The target is a CdiI immunity protein domain-containing protein from Paracoccus onubensis, and the binder is a nanobody.

Target sequence: MEGVLILSTDTKTVLSFWDANAYYPEDAFDYVRCLRESEVIILQKEIQALMQADDMTRIISRLTGFQFKSAENTRSFLKALKGHLFSAQPVPEIAEYL

Starting nanobody: EVQLQASGGGLVQAGGSLRLSCAASGSIDKILSMAWYRQSPGKERELVAKSSSSGNTYADSVKGRFTISNDAAKNTVDLQMNSLKPEDTAVYYCNAVYVRWDSSGLIPQYVWGQGTQVTVSS

The site is mostly helical. It combines the target's aromatic Phe17, Tyr23, Tyr24 and Tyr31 with its acidic Asp10, Glu26, Asp27, Asp30 and Glu39, along with Thr9, Thr13, Ala22, Cys34, Leu35 and Arg36. Numbering is sequential along each chain, with no antibody scheme applied, and every replacement is in the nanobody. All structures and binding outcomes here are computational estimates, and none has been measured.

The starting design is the best design so far when S33I+S103G+S104D is made. Ser33 in CDR1 hydrogen-bonds to target Asp27. In CDR3, Ser103 has no steady contact and Ser104 grazes target Thr9. Does this variant gain or lose affinity?

Prediction: It loses a great deal, and no reliable pose emerges. Isoleucine cannot keep the hydrogen bond to Asp27, which may matter, though the three replacements cannot be judged separately.

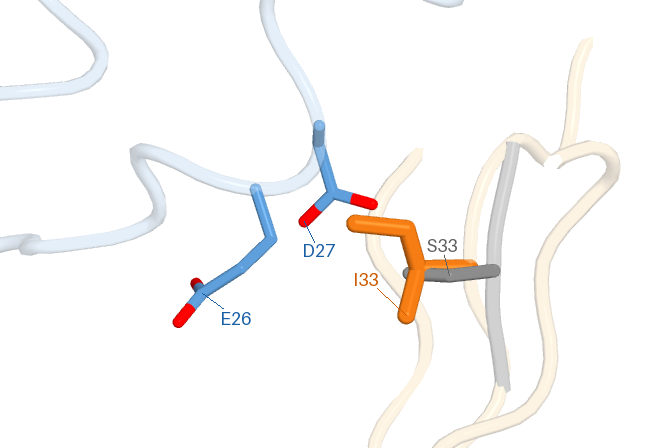
S33I with target Glu26 and Asp27; close-ups show the old side chain in gray, the new one in orange and target residues in blue. Dashes in these pictures mark polar contacts in a single prediction; a bond that most other predictions lack is treated as absent in the text.

L106M+P108I+Y110Q alters CDR3. Leu106 packs on target Tyr31 and Cys34 and makes a backbone hydrogen bond to Tyr31. Pro108 rests on target Thr13 and Phe17, and Tyr110 on target Tyr24. Does the variant hold onto the target as well as before?

Prediction: No, far less well. Its placement is uncertain, perhaps because three packing residues change shape at once.

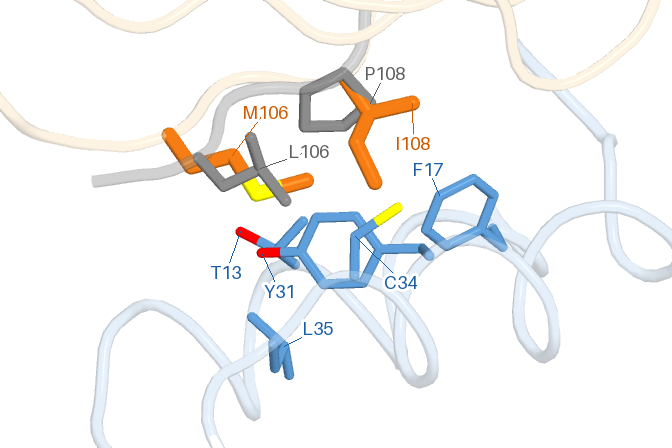
L106M and P108I with target Thr13, Phe17, Tyr31, Cys34 and Leu35.

L32W+V99L enlarges two hydrophobic residues. Leu32 in CDR1 lies against target Asp30 and Tyr31, and Val99 in CDR3 also meets Tyr31. What is the expected outcome relative to the best design so far?

Prediction: Binding is likely much impaired, with no dependable pose. Two bigger side chains may crowd the space around Tyr31.

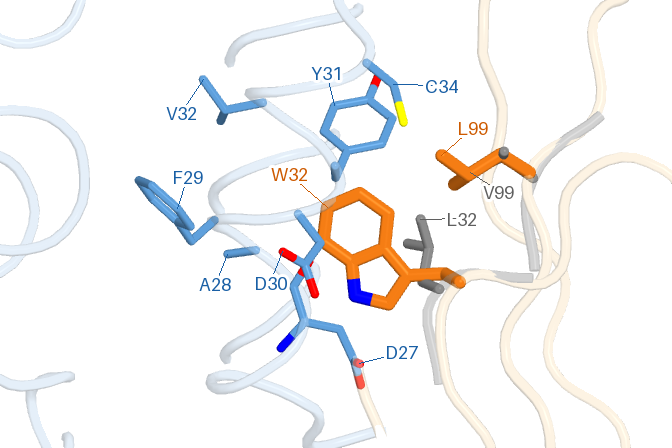
L32W and V99L with target Asp27, Asp30, Tyr31, Cys34 and their neighbours.

L32N+S54T+S104L makes position 32 polar, where leucine meets target Asp30 and Tyr31. Ser54 in CDR2 hydrogen-bonds to that same Asp30, and Ser104 brushes target Thr9. Does this represent an improvement in binding?

Prediction: No, a large regression, leaving the pose unresolved. Asparagine is close to leucine in size, so the loss of hydrophobic surface against Tyr31 is one plausible cause.

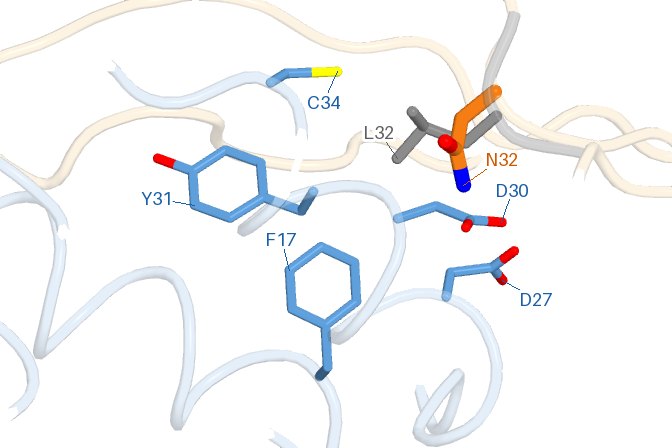
L32N with target Phe17, Asp27, Asp30, Tyr31 and Cys34.

W101R+P108L replaces Trp101, a CDR3 residue with no steady contact, and Pro108, which sits on target Thr13 and Phe17. Does affinity rise or fall?

Prediction: It rises, and this variant becomes the best design so far. Arg101 forms a salt bridge with target Glu39 and a hydrogen bond to the backbone of target Cys34, and it packs on target Arg36 despite their like charges. Leu108 keeps the proline's contacts and adds target Tyr31.

Elsewhere, the nanobody's Lys50 gains a salt bridge to target Glu26 and Leu106 reaches target Leu35, while hydrogen bonds from Asn95 to target Tyr24 and from Leu106 to Tyr31 disappear. The new charge pairs and wider packing probably outweigh those losses.

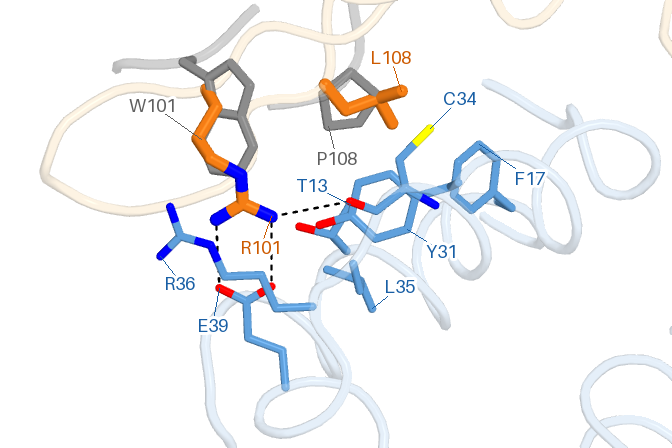
P108L and W101R with target Thr13, Phe17, Tyr31, Cys34, Arg36 and Glu39.

With W101R+P108L carried forward, the next variant is S53A+S54E+Y110R. Ser53 in CDR2 hydrogen-bonds to target Asp30, Ser54 now has no steady partner, and Tyr110 packs on target Tyr24. Is the target held as well as before?

Prediction: Yes, about as well, so the best design so far stands. Ala53 only skims Asp30, Glu54 rests against target Glu26, and Arg110 still packs on Tyr24. Arginine's long side chain can apparently stand in for the ring, and the Ser53 hydrogen bond seems dispensable here.

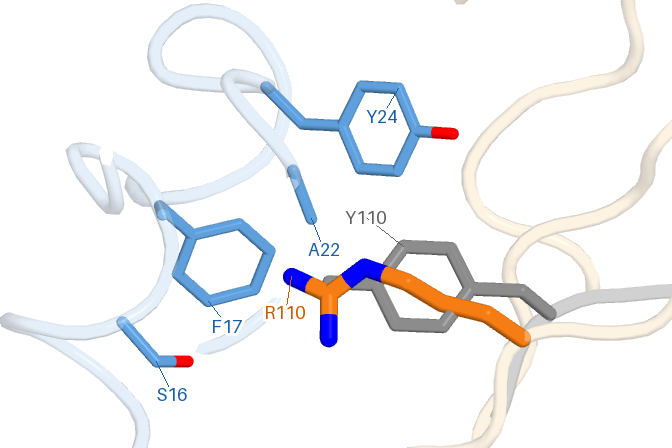
Y110R with target Ser16, Phe17, Ala22 and Tyr24.

In L32I+S33V+L108G, the outgoing Leu32 touches target Asp30 and Tyr31, Ser33 bonds to target Asp27, and Leu108 covers target Thr13, Phe17 and Tyr31. How should binding compare with the best design so far?

Prediction: It is likely comparable, and the variant is not kept. Ile32 packs on Phe17 and Asp30, Val33 packs on Asp27 and target Tyr24, and Gly108 makes a backbone hydrogen bond to Thr13. The nanobody's Ala35 and Tyr37 also meet Tyr24, while Lys30 and Lys50 lose some packing. Gains and losses appear to cancel.

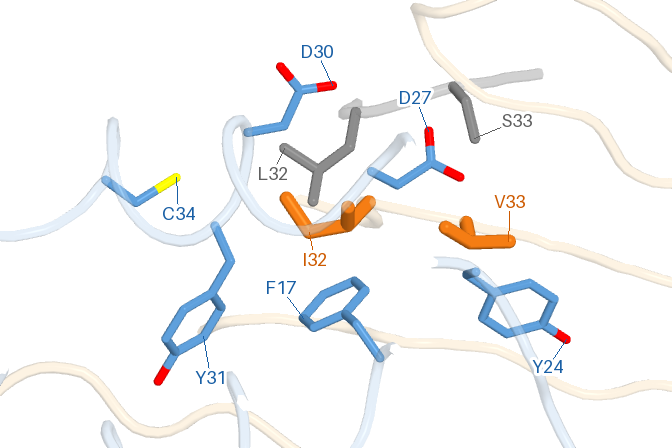
L32I and S33V with target Phe17, Tyr24, Asp27, Asp30 and Tyr31.

L32F+R101S puts a ring where Leu32 meets target Asp30 and Tyr31. It also shortens Arg101, which contacts target Cys34, Arg36 and Glu39. Is this an improvement?

Prediction: No, a severe regression with no trustworthy pose. Serine cannot make the Glu39 salt bridge, and phenylalanine may fit poorly beside Tyr31. Either could be responsible.

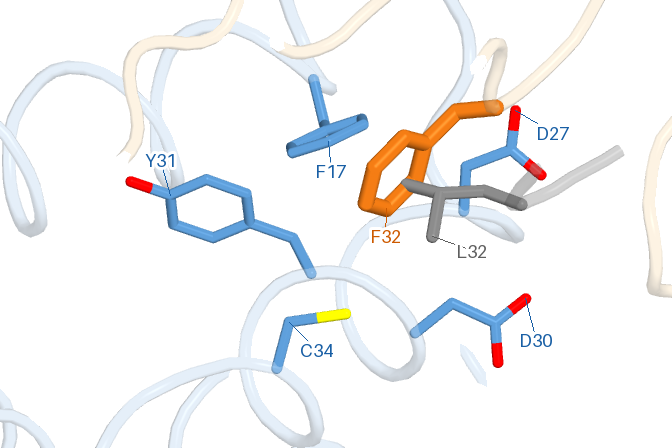
L32F with target Phe17, Asp27, Asp30, Tyr31 and Cys34.

L32R+S52N+L106I changes Leu32, on target Asp30 and Tyr31, and Ser52, a CDR2 residue without a steady contact. It also changes Leu106, on target Tyr31, Cys34 and Leu35. Is affinity gained or lost?

Prediction: Much is lost, and the nanobody has no settled placement. Arginine might pair with Asp30, but it replaces a compact hydrophobic contact. Isoleucine branches closer to the backbone than leucine and may not fill the same space.

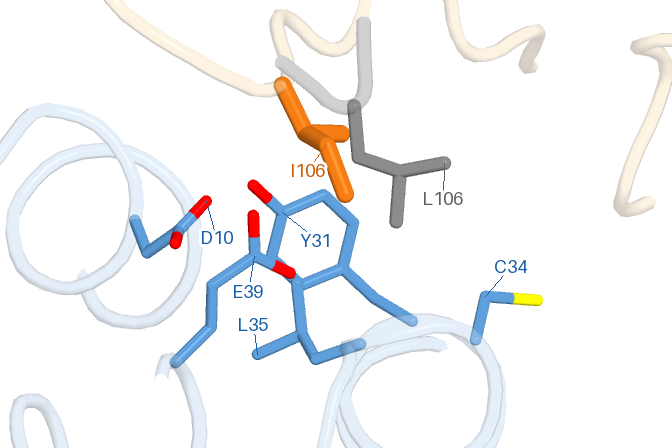
L106I with target Asp10, Tyr31, Cys34, Leu35 and Glu39.

L106T+Y110S introduces two small polar residues into CDR3. Leu106 lies across target Tyr31, Cys34 and Leu35, and Tyr110 leans on target Tyr24. Does the variant hold on as well as before?

Prediction: No, far less well. Thr106 keeps only Leu35, and Ser110 has no steady contact. The nanobody's Arg101 also loses target Arg36 and Glu39. The shorter side chains probably fail to reach the tyrosines, loosening the wider loop.

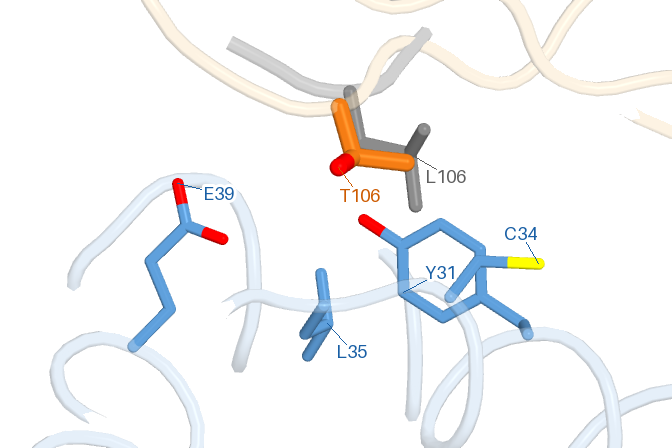
L106T with target Tyr31, Cys34, Leu35 and Glu39.

S33E+Y110L replaces Ser33, the hydrogen-bond partner of target Asp27, and Tyr110, which packs on target Tyr24. What outcome is expected against the best design so far?

Prediction: Binding is likely much impaired. Glu33 brings a negative charge close to Asp27, and Leu110 hardly reaches Tyr24. The pose shifts, and the nanobody's Lys50 loses its salt bridges to target Glu26 and Asp27. Charge repulsion and thinner packing may both contribute.

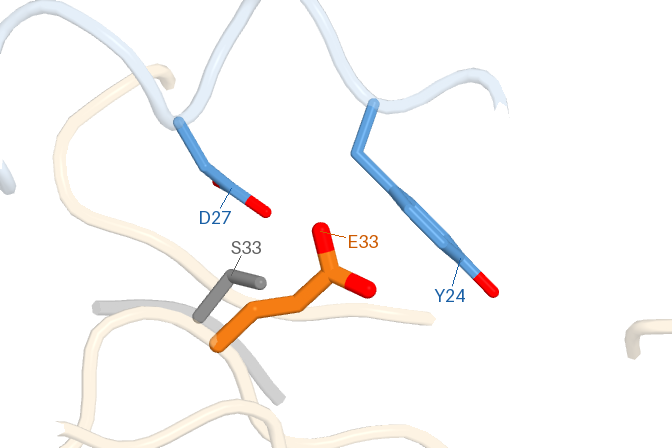
S33E with target Tyr24 and Asp27.

S52R+L108A+Y110K adds two positive charges and trims one side chain. Ser52 has no steady contact, Leu108 packs on target Thr13, Phe17 and Tyr31, and Tyr110 on target Tyr24. Does binding improve?

Prediction: Yes, and this becomes the best design so far. Arg52 lightly touches target Glu26, Asp27 and Asp30. Ala108 keeps Phe17 and Tyr31, while Lys110 spans Phe17 and Tyr24. The nanobody's Asn95 regains its hydrogen bond to Tyr24, the Leu106 backbone bonds to target Asp10, and Ser53 loses its bond to Asp30.

Extra positive charge probably suits this acidic surface, and the smaller alanine may leave room for lysine at Phe17.

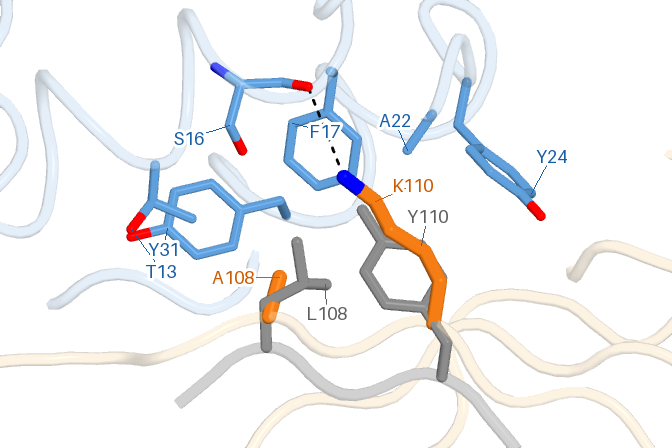
L108A and Y110K with target Thr13, Phe17, Tyr24 and Tyr31.

S33R+S104D+Q109K builds on that design. Ser33 hydrogen-bonds to target Asp27, Ser104 now hydrogen-bonds to target Thr9, and Gln109 in CDR3 has no steady partner. Does the variant gain or lose affinity?

Prediction: It gains, and becomes the best design so far. Arg33 packs on Asp27 and forms a salt bridge with it. The nanobody's Arg52 pairs with Asp27 too, as Lys50 gives up that bridge and Asn95 loses its bond to target Tyr24. Asp104 holds Thr9 through a backbone hydrogen bond, and Lys109 just grazes Tyr24. The arginines around Asp27 are the likeliest explanation, though no variant tests S33R alone.

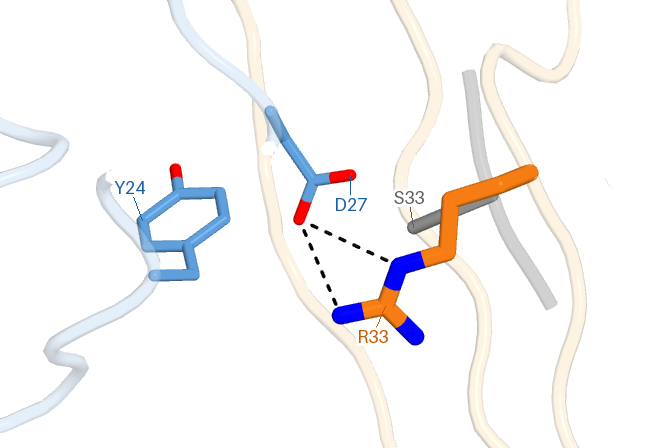
S33R with target Tyr24 and Asp27.

With those replacements kept, R33K+A108D changes Arg33, salt-bridged to target Asp27, and Ala108, which packs on target Phe17 and Tyr31. Does it hold the target as well as before?

Prediction: No, far less well. Lys33 still bridges to Asp27 and adds target Glu26. Asp108 touches Phe17 and target Thr13 but leaves Tyr31, and the nanobody's Val97 loses Asp27. Since the charge pairing at 33 survives, suspicion falls on the carboxylate at 108, which is costly to bury against an aromatic ring.

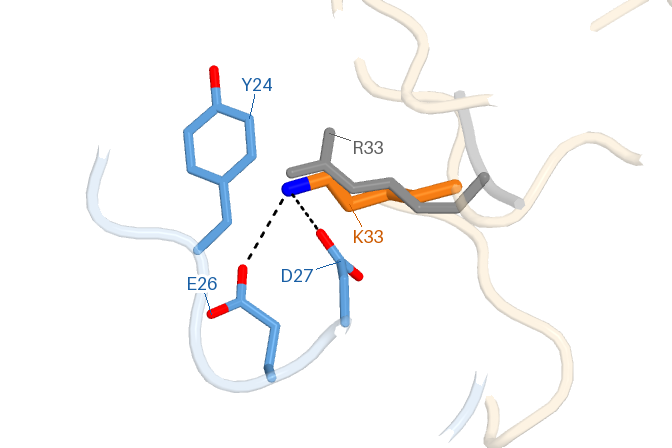
R33K with target Tyr24, Glu26 and Asp27.

L32R+R101N+L106M replaces Leu32, on target Asp30 and Tyr31, and Arg101, beside target Arg36 and paired with Glu39. Leu106 packs on target Tyr31, Cys34 and Leu35 and makes backbone bonds to target Asp10 and Tyr31. What is the expected result relative to the best design so far?

Prediction: Binding is likely much impaired, and no convincing pose is found. Removing a salt bridge while altering both leucines on Tyr31 may simply take away too much.

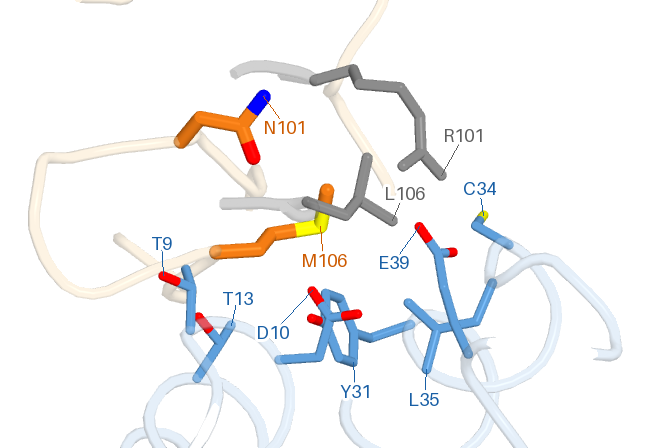
L106M and R101N with target Asp10, Tyr31, Cys34, Leu35 and Glu39.

L32F+V97I enlarges Leu32, on target Asp30 and Tyr31, and Val97, a CDR3 residue on target Tyr24 and Asp27. Does this represent an improvement?

Prediction: No, a large regression. Both new residues keep the old contacts, and Phe32 adds target Phe17, which the nanobody's Ala108 loses. Lys50 regains its salt bridge to Asp27. These contacts do not explain so large a drop, although crowding is possible.

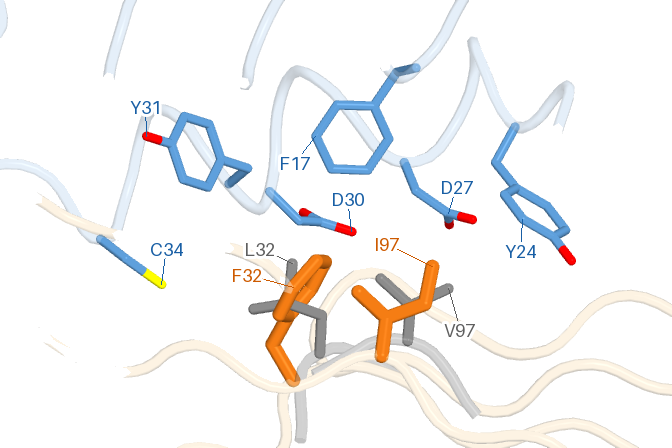
L32F and V97I with target Phe17, Tyr24, Asp27, Asp30 and Tyr31.

R33V+D104N+G105R changes Arg33, paired with target Asp27, and Asp104, backbone-bonded to target Thr9. Gly105 in CDR3 lightly touches target Thr9 and Asp10. Does affinity go up or down?

Prediction: It goes far down, and the pose shifts. Val33 packs on Asp27 and target Tyr24, Asn104 makes a backbone bond to target Arg36, and Arg105 bonds to Thr9. The nanobody's Ala35 and Tyr37 reach Tyr24, but Val97 leaves Asp27 and Leu106 loses both backbone bonds. Valine at 33 was tolerated earlier, so the cost may lie in giving up arginine's salt bridge, or in losing a flexible glycine beside Leu106.

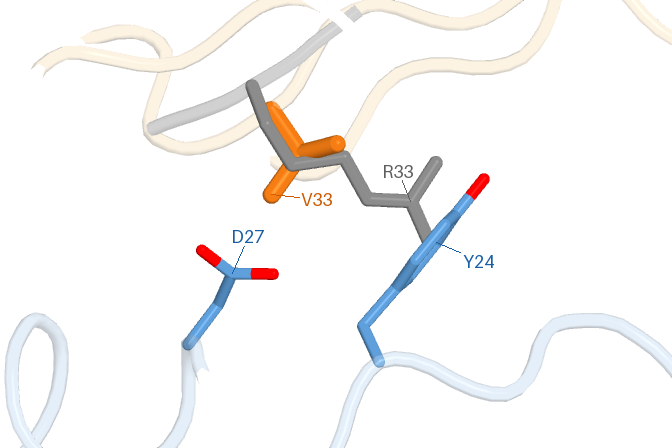
R33V with target Tyr24 and Asp27.

L32F+V99I+R101T alters Leu32 and Val99, which share target Tyr31, and Arg101, which contacts target Arg36 and Glu39. Does the variant hold on as well as before?

Prediction: No, far less well, with no credible pose. Added bulk at Tyr31 and the missing salt bridge are both plausible causes.

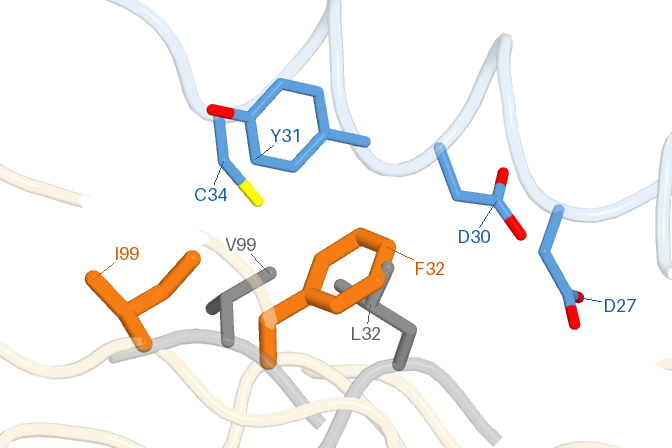
L32F and V99I with target Asp27, Asp30, Tyr31 and Cys34.

The best design overall is S33R+S52R+W101R+S104D+P108A+Q109K+Y110K, written relative to the start. It is predicted to bind far better than the starting nanobody, and its interface is modelled with confidence.

Final nanobody: EVQLQASGGGLVQAGGSLRLSCAASGSIDKILRMAWYRQSPGKERELVAKSRSSGNTYADSVKGRFTISNDAAKNTVDLQMNSLKPEDTAVYYCNAVYVRRDSDGLIAKKVWGQGTQVTVSS

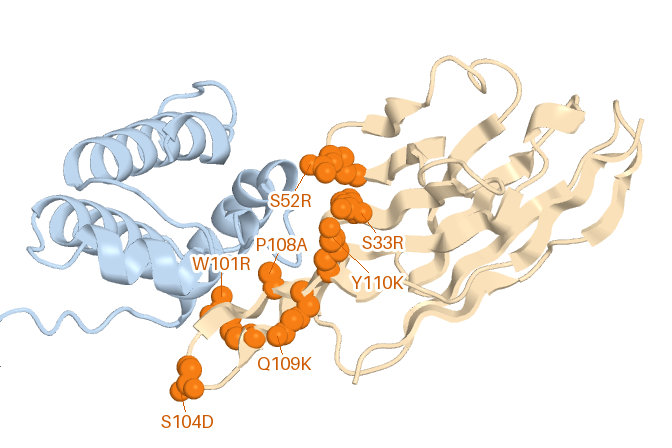
The final complex, with the target in pale blue, the nanobody in pale orange and side chains that differ from the start as orange spheres.

For this target, the predictions favor positive side chains facing the acidic residues. In the final model, the nanobody's Arg33 and Arg52 pair with target Asp27, Arg52 also engages target Asp30 and the Glu26 backbone, and Arg101 pairs with target Glu39. Position 110 seems to need a long or aromatic side chain on target Tyr24, with lysine also bonding to the backbone of target Tyr23.

Between these charges, they favor compact hydrophobic packing: the nanobody's Leu32, Val99, Leu106 and Ala108 around target Tyr31, and Val97 on target Tyr24. Backbone hydrogen bonds at 104 and 106 secure CDR3 against target Thr9, Asp10 and Tyr31.

They disfavor acidic residues at 33 or 108, aromatic or polar residues at 32, and replacing Arg101 or Leu106. Every variant combines replacements, and Arg101, Val97 and Val99 are only ever replaced together with Leu32, so these preferences remain inferences from combinations.